The target is 4-cresol dehydrogenase from Comamonas thiooxydans, and the binder is a nanobody.

Target, possibly one domain of the protein, numbered sequentially as shown: MLAAASMFATLLPSSNAQTIDRGRQFYQSVCARCHEAGVGPELRGRGLSEATVSTIARYGGNAMPAFRHSDIDDATLRQLAEFISKSAAPAKK
Starting nanobody, also numbered sequentially: EVQLVESGGGLVQPGGSLRLSCAASGRTSGLIISGWYRQAPGKGRELVAGILASGTPAGYADSVKGRFTISRDNAKNTLYLQMNSLRPEDTAVYYCAFIDASYDDDGYELYEYWGQGTLVTVSS

Predicted starting complex, target first:
């Protein structure tokens, strides 16, 4: 009957790696130090608009520092904004 | 709660001028930034001009620098965008926004308030 077809569904061993989510990496390395440690407002799981995230990150305000292009380029900032906007709330600690 | 009422949009020929107004009612307890955003068809909403709570302009999109001026009248709690030398690519729905953060029992909370938008069309 049916031979066991190899189920190696390496459907995505593409020659180029999947685009690295630099926004998520930036969030975890930089943003979470305050925003998941009780220092800044909780960002994930709130459905914040990407426009809001991008604006605050780029221009700062009050105690939040501005992140210039040398800190985060526009492409990565878009990924950061998307990550925060669509993220589920962080796990409790 | 903050409510935002926008006015001043409309149809204008290239090279013309418009002045948008955004009257805010209510008080923010920790305003971070307010500004004007725009959304053209098929595009995401982008910052056009921002102004910090201090009244200092925070930044302008490169495409509008030298043509648009953001300002705020604190006595009237009103945000303005003076748009000069308008171009067809400035056609979009323009939104004002106030972004606020304040402490409560759960810590520092972020709030965003948006107007409903006003259409600006630049066409000959």
């Amino acid at each position: 009957m049916l031979a066991a077809a190899s189920m190696f569904a390496t459907l995505l061993p593409s020659s180029n790696a999947q685009t690295i989510d630099r926004g998520r990496q930036f969030y975890q390395s930089v943003c979470a130090r305050c925003h998941e440690a009780g220092v800044g407002p909780e960002l994930r799981g709130r459905g914040l608009s990407e426009a809001t995230v991008s604006t605050i990150a780029r221009y700062g305000g009050n105690a939040m520092p501005a992140f210039r292009h040398s800190d985060i380029d526009d492409a990565t900032l878009r990924q950061l904004a998307e990550f925060i906007s669509k993220s589920a709330a962080p796990a409790k600690k | 709660e903050v409510q935002l009422v926008e006015s001043g949009g409309g149809l204008v020929q290239p090279g013309g001028s418009l002045r948008l107004s955004c009257a805010a009612s209510g008080r923010t307890s920790g305003l971070i930034i307010s500004g004007w955003y725009r959304q053209a068809p098929g595009k995401g909403r982008e910052l056009v001009a921002g102004i910090l709570a201090s009244g200092t302009p925070a930044g302008y999109a490169d495409s509008v620098k030298g043509r648009f001026t953001i300002s705020r009248d604190n006595a009237k709690n009103t945000l303005y965008l003076q748009m000069n030398s308008l171009r067809p690519e400035d056609t979009a729905v323009y939104y004002c926004a106030f972004i606020d953060a304040s402490y409560d029992d759960d810590g520092y909370e972020l709030y965003e308030y948006w107007g409903q938008g006003t259409l600006v069309t630049v066409s000959s």

All structures and outcomes here are computed from modelled interfaces, not measured in an experiment.

The first mutant carries three replacements in CDR3: Ile99Thr, Ser102Arg and Tyr108Asp. Under this variant, interaction with the target is predicted to be strongly disfavoured. In the starting design, Ile99 sits against the target's Thr52 and Ile56, Tyr108 covers the target's Gly40 and Pro41, and Ser102 has no lasting contact. The model gives no reliable placement for the new side chains. A likely reason is that two greasy or aromatic contacts give way to smaller, more polar groups, though the trio can't be split into individual effects. The starting design remains the current lead.

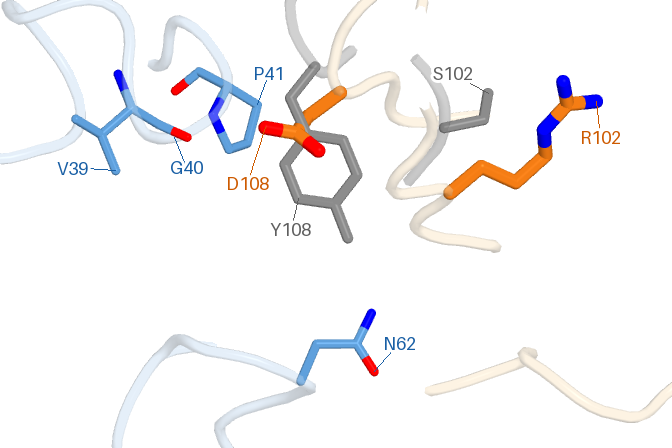
Tyr108Asp and Ser102Arg, with the old side chains in gray, the new ones in orange and the target's Val39, Gly40, Pro41 and Asn62 in blue. These views use one predicted model apiece and draw its polar contacts as dashes; the text follows the consensus of the predictions, so the two can differ.

Next comes a single CDR3 replacement, Tyr108Glu. Binding is evaluated for it by computation, and it is predicted to hurt binding. Tyr108 lies over the target's Gly40 and Pro41 in the current lead; where Glu108 would settle is not predicted with any confidence. My inference is that a charged carboxylate is a poor substitute for an aromatic ring beside a proline. The current lead is unchanged.

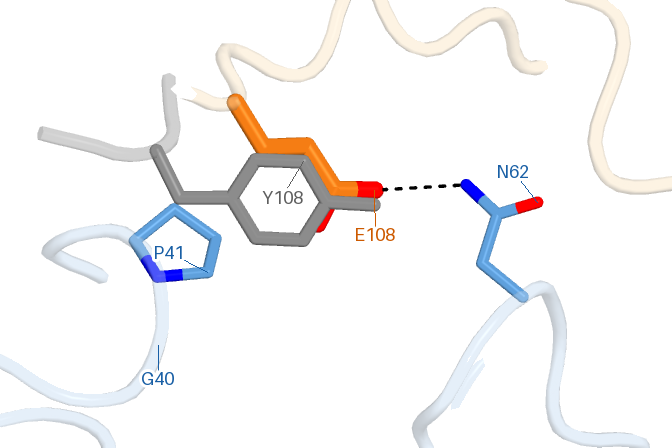
Tyr108Glu near the target's Gly40, Pro41 and Asn62.

The third mutant changes CDR1 with Leu31Phe. Bearing this replacement, the binder is predicted to bind the target less strongly. Leu31 only grazes the target's Asn62 in the current lead, and the position of Phe31 can't be read reliably. So the contacts don't explain the drop; the larger aromatic ring may simply fit poorly here. Leu31 stays.

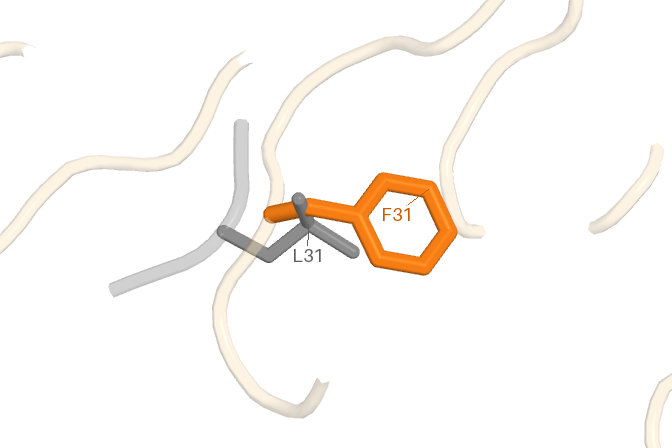
Leu31Phe, with no target residue close enough to be drawn.

Now three replacements at once: Ala58Ser in CDR2, with Tyr108Ser and Glu109Ile in CDR3. My annotation for the set: probably a much worse binder, as predicted. In the current lead, Ala58 rests on the target's Tyr59, Tyr108 covers Gly40 and Pro41, and Glu109 forms a salt bridge with the target's Arg46. None of the three new side chains has a trustworthy modelled position. Isoleucine has no charge to offer Arg46, which plausibly contributes, but the shares of the three edits can't be separated. The current lead is kept.

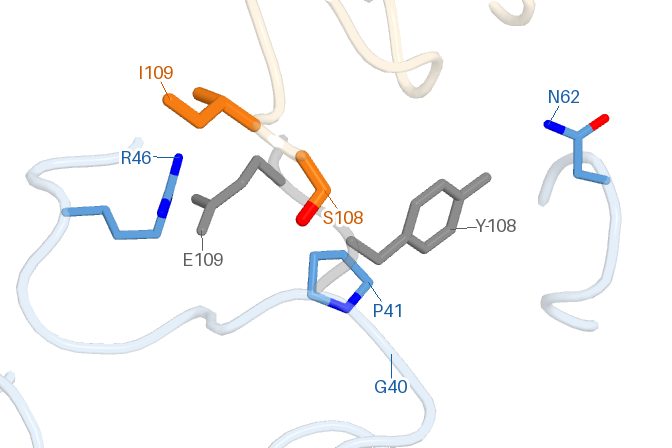
Glu109Ile and Tyr108Ser near the target's Gly40, Pro41, Arg46 and Asn62.

In CDR2, the next mutant makes the replacement Leu52Tyr. Its affinity is predicted to rise far above that of the current lead. Leu52 has only marginal contact with the target's Tyr59 and Gly60. Tyr52 settles against Tyr59, and its side chain hydrogen-bonds to that residue's backbone. Elsewhere, the binder's Ile99 gains contact with the target's Thr55 while Leu47 loses it. Tyrosine probably suits this spot because it combines an aromatic surface with a polar hydroxyl. Leu52Tyr is carried forward, and the design bearing it becomes the current lead.

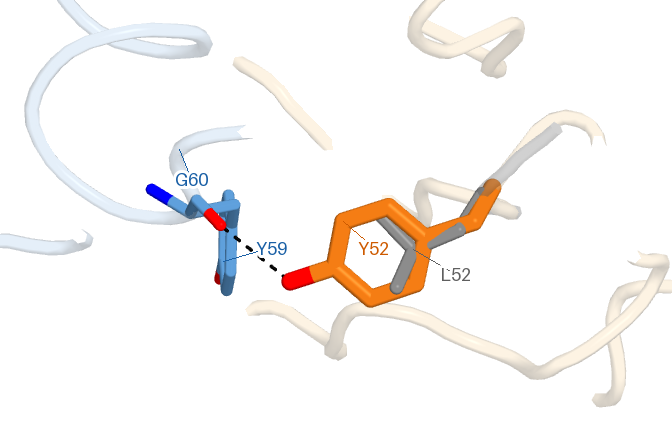
Leu52Tyr beside the target's Tyr59 and Gly60.

The following mutant pairs Gly59Ser in CDR2 with Leu110Met in CDR3. Under this variant, interaction with the target is predicted to be strongly disfavoured. Gly59 makes only slight contact with the target's Tyr59. Leu110 does more: its side chain lies against the target's Leu48, and its backbone hydrogen-bonds to Arg46. The model doesn't place Ser59 or Met110 convincingly, so the contacts can't say which replacement does the damage, or why. Neither is kept.

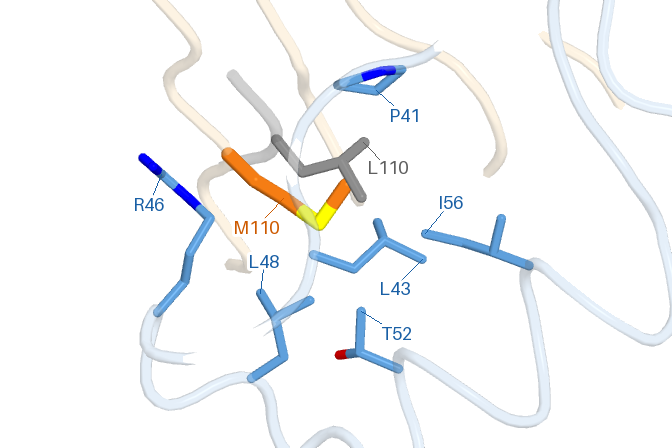
Leu110Met near the target's Pro41, Leu43, Arg46, Leu48, Thr52 and Ile56.

Ala101Asp, in CDR3, is tried alone. Binding is evaluated for it in the model, and it is predicted to hurt binding badly. Neither Ala101 nor Asp101 has a lasting contact with the target. The differences lie elsewhere: the binder's Ile32 loses the target's Ile56, Tyr52 no longer lies against Tyr59, and Glu112 gains a contact with Thr52. The added negative charge may disturb the binder's pose indirectly, but these contacts don't prove it. The current lead keeps Ala101.

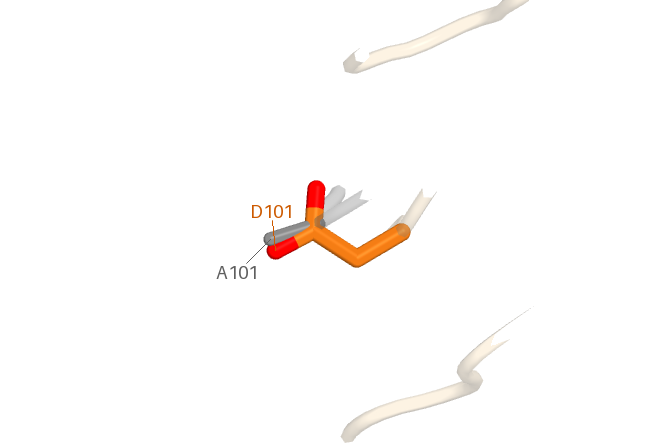
Ala101Asp, with no target residue close enough to be drawn.

Another triple mutant spans all three CDRs: Ile32Val, Tyr52Trp and Glu109Leu. Bearing these replacements, the binder is predicted to bind the target much less strongly. Val32 keeps the target's Gly61 but loses Ile56. Trp52 makes only light contact with Tyr59, Gly60 and Gly61, without the hydrogen bond Tyr52 makes to the Tyr59 backbone. Leu109 touches the target's Glu42 and Arg46 but gives up the salt bridge to Arg46. Losing those two polar interactions is a reasonable explanation for the result, though the set doesn't isolate either. The current lead stands.

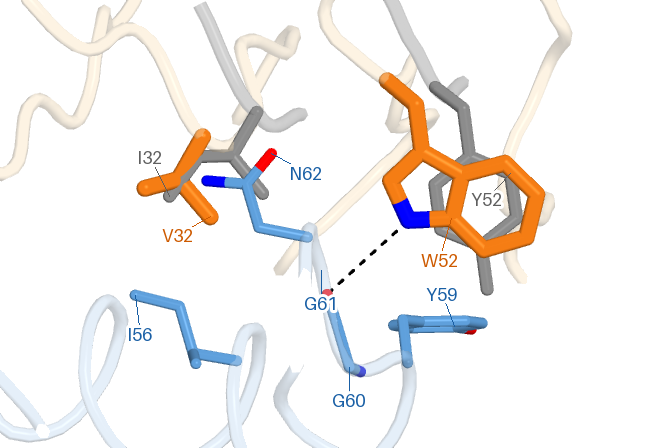
Ile32Val and Tyr52Trp near the target's Ile56, Tyr59, Gly60, Gly61 and Asn62.

The next set is Ile33Leu in CDR1, with Ala101Asp and Glu109Tyr in CDR3. Annotation for this one: probably a better binder, by a plain margin in the predictions. Leu33 keeps Ile33's contact with the target's Thr55. Asp101 now reaches Pro41, where Ala101 had no lasting contact. Tyr109 replaces the salt bridge to Arg46 with contacts against both Glu42 and Arg46. Around them, Leu47 regains Thr55, Tyr52 adds Gly61, and the backbones of the binder's Tyr108 and the target's Glu42 hydrogen-bond. On the other side of the ledger, Ile99 loses Thr55 and Leu110 loses its backbone hydrogen bond to Arg46. Tyrosine's broad, partly polar side chain may compensate for the lost charge pair, but the gain belongs to the trio. All three replacements are carried forward into the new current lead.

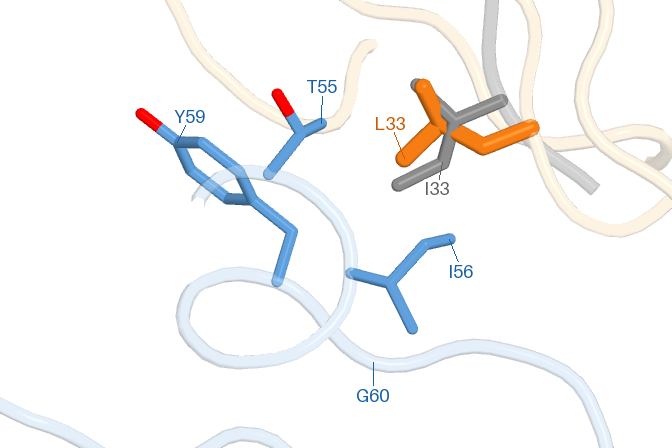
Ile33Leu near the target's Thr55, Ile56, Tyr59 and Gly60.

A conservative-looking CDR3 replacement follows: Glu112Asp. The variant's affinity is predicted to sink far below that of the current lead. Glu112 touches the target's Leu48, Ser49 and Thr52, and its side chain hydrogen-bonds to the Ser49 backbone and to the side chains of Ser49 and Thr52. Asp112 has no dependable modelled pose. Aspartate has the same charge but a shorter side chain, so reach is the likely problem. Glu112 is retained.

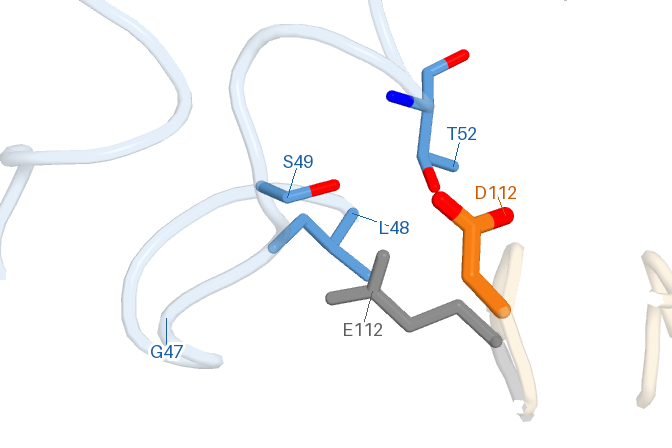
Glu112Asp near the target's Gly47, Leu48, Ser49 and Thr52, with the variant laid onto the earlier design's pose.

Ile32Val now gets its own test in CDR1. Under this variant, interaction with the target is predicted to be essentially unaffected. Val32 touches the target's Ile56 and Gly61, just as Ile32 does. Both side chains are hydrophobic and branched, and the slightly smaller one seems to be enough. The replacement isn't carried forward, so the current lead keeps Ile32.

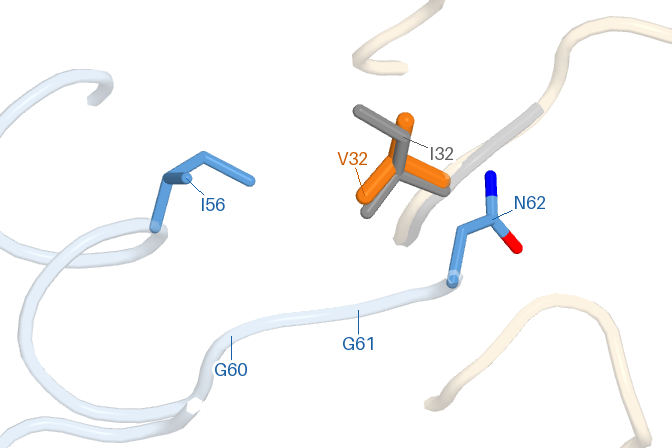
Ile32Val near the target's Ile56, Gly60, Gly61 and Asn62.

Tyr108Ser is next, this time as a single CDR3 replacement. Binding is evaluated for it computationally, and it is predicted to hurt binding severely. Tyr108 covers the target's Gly40 and Pro41, and its backbone hydrogen-bonds with that of Glu42. Ser108 keeps only Pro41, and the binder's Tyr52 also loses Gly61. Serine is probably too small to replace the tyrosine's aromatic surface. Tyr108 remains in the current lead.

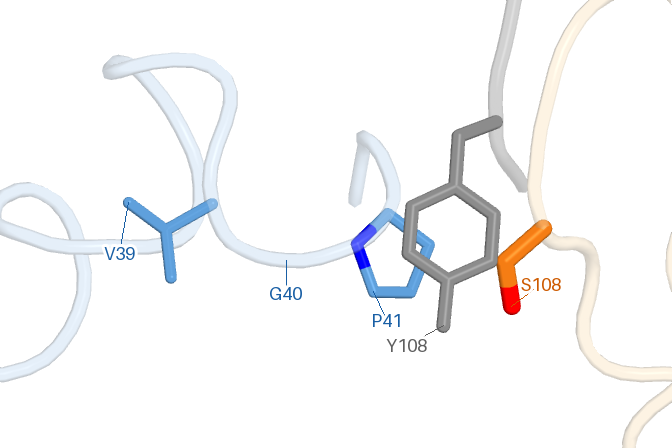
Tyr108Ser near the target's Val39, Gly40 and Pro41.

The next mutant combines Tyr52Phe in CDR2 with Tyr108Val and Leu110Arg in CDR3. Bearing all three, the binder is predicted to bind the target much less strongly. In the current lead, Tyr52 contacts the target's Tyr59 and Gly61 and hydrogen-bonds to the Tyr59 backbone, Tyr108 covers Gly40 and Pro41, and Leu110 sits among Pro41, Leu43 and Leu48. The replacements have no reliable modelled placement. Phenylalanine lacks the hydroxyl needed for Tyr52's hydrogen bond, which may be part of the loss, but the blame can't be divided. None is adopted.

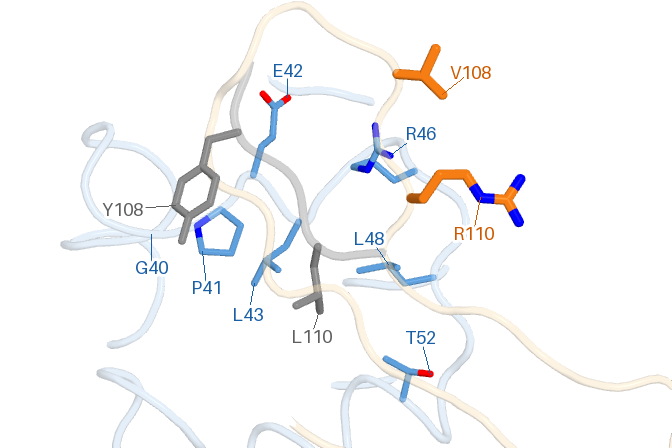
Leu110Arg and Tyr108Val near the target's Gly40, Pro41, Glu42, Leu43, Arg46, Leu48 and Thr52, with the variant laid onto the earlier design's pose.

In CDR1, Gly30Asp introduces a charged side chain where there was none. Annotation: probably a neutral change, according to the predictions. Gly30 makes only faint contact with the target's Asn62, whereas Asp30 hydrogen-bonds to it. The extra bond brings no clear predicted benefit, perhaps because such polar groups are also well satisfied by water. Gly30 stays in the current lead.

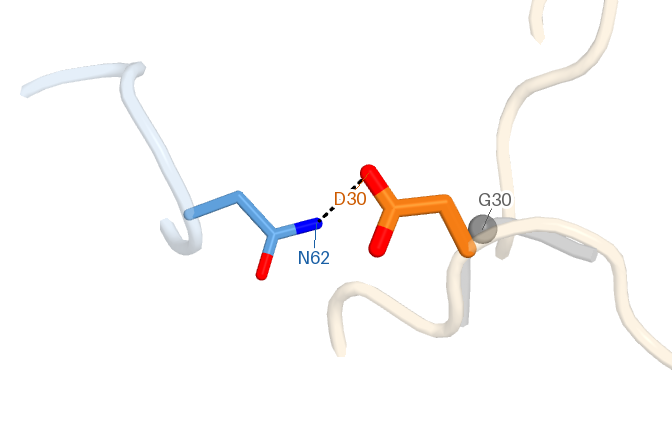
Gly30Asp near the target's Asn62.

Tyr111Arg and Glu112Pro are neighbouring CDR3 replacements made together. The variant's affinity is predicted to sink far below that of the current lead. Tyr111 only brushes the target's Arg46, while Glu112 has its contacts with Leu48, Ser49 and Thr52 and its hydrogen bonds to Ser49 and Thr52. Neither new residue is confidently placed. Proline has no polar side chain with which to replace glutamate's hydrogen bonds, a likely part of the trouble, though Arg111's effect isn't isolated. Both original residues stay.

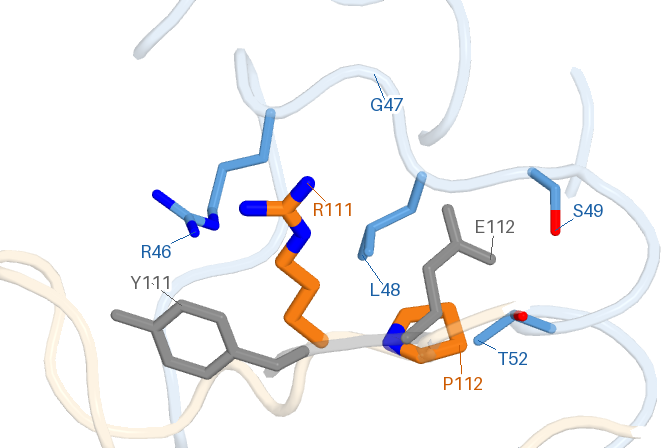
Glu112Pro and Tyr111Arg near the target's Arg46, Gly47, Leu48, Ser49 and Thr52, with the variant laid onto the earlier design's pose.

Another CDR3 pair is Asp100Ile with Leu110Arg. Under this variant, interaction with the target is predicted to be plainly favoured. Position 100 has no lasting target contact before or after. Arg110 keeps Leu110's contacts with the target's Pro41, Leu43 and Leu48 and adds Ile56. Meanwhile, the binder's Trp114 shifts its contact from Ala51 to Thr52. Arginine's long side chain may help it span this patch, but the pair doesn't reveal how much either replacement contributes. Both are carried forward.

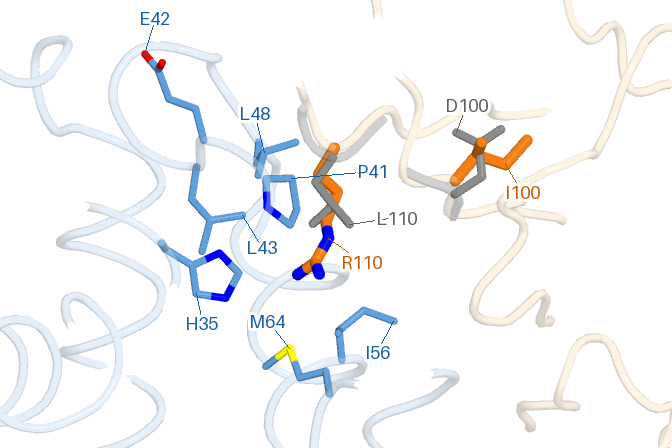
Leu110Arg and Asp100Ile near the target's His35, Pro41, Glu42, Leu43, Leu48, Ile56 and Met64.

That last mutant is the overall best, predicted to bind far more strongly than the starting design. It carries Ile33Leu, Leu52Tyr, Asp100Ile, Ala101Asp, Glu109Tyr and Leu110Arg.

Final design: EVQLVESGGGLVQPGGSLRLSCAASGRTSGLILSGWYRQAPGKGRELVAGIYASGTPAGYADSVKGRFTISRDNAKNTLYLQMNSLRPEDTAVYYCAFIIDSYDDDGYYRYEYWGQGTLVTVSS

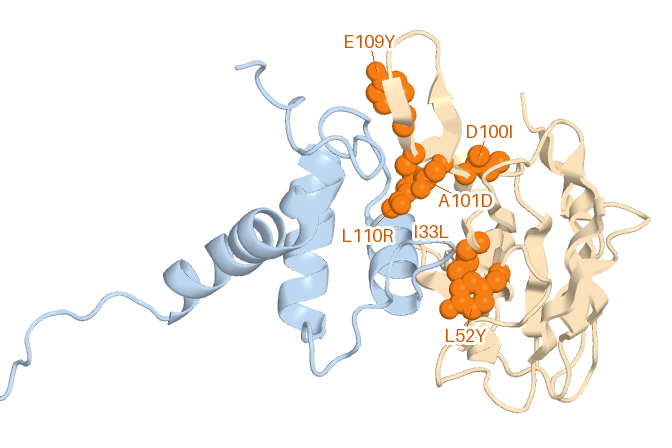
The whole final complex, with the target in pale blue, the binder in pale orange and the side chains that differ from the start shown as orange spheres.

So what does this target want from a binder? The predictions most clearly favor tyrosine at 52, where it meets the target's Tyr59, and tyrosine at 108, over Gly40 and Pro41. Avoid glutamate or serine at 108; both lose when tested alone. Keep glutamate at 112 for Ser49 and Thr52, since even aspartate is predicted to cost a lot. Position 32 needs a modest hydrophobic side chain facing Ile56 and Gly61, and isoleucine and valine look interchangeable. Leucine is favored over phenylalanine at 31, while glycine and aspartate look equivalent at 30.

Other lessons are less certain because edits came together. Leucine at 33 and tyrosine at 109 belong to a favorable trio. Aspartate at 101 does too, yet alone in an earlier background it is predicted to be harmful, so its value depends on context. Arginine at 110 appears in both a losing trio and a winning pair, so treat it as workable alongside Tyr52 and Tyr108, not as a universal fix. Keeping isoleucine at 99, against Thr52 and Ile56, and alanine at 58, against Tyr59, is the cautious choice, as their replacements were tried only in losing sets.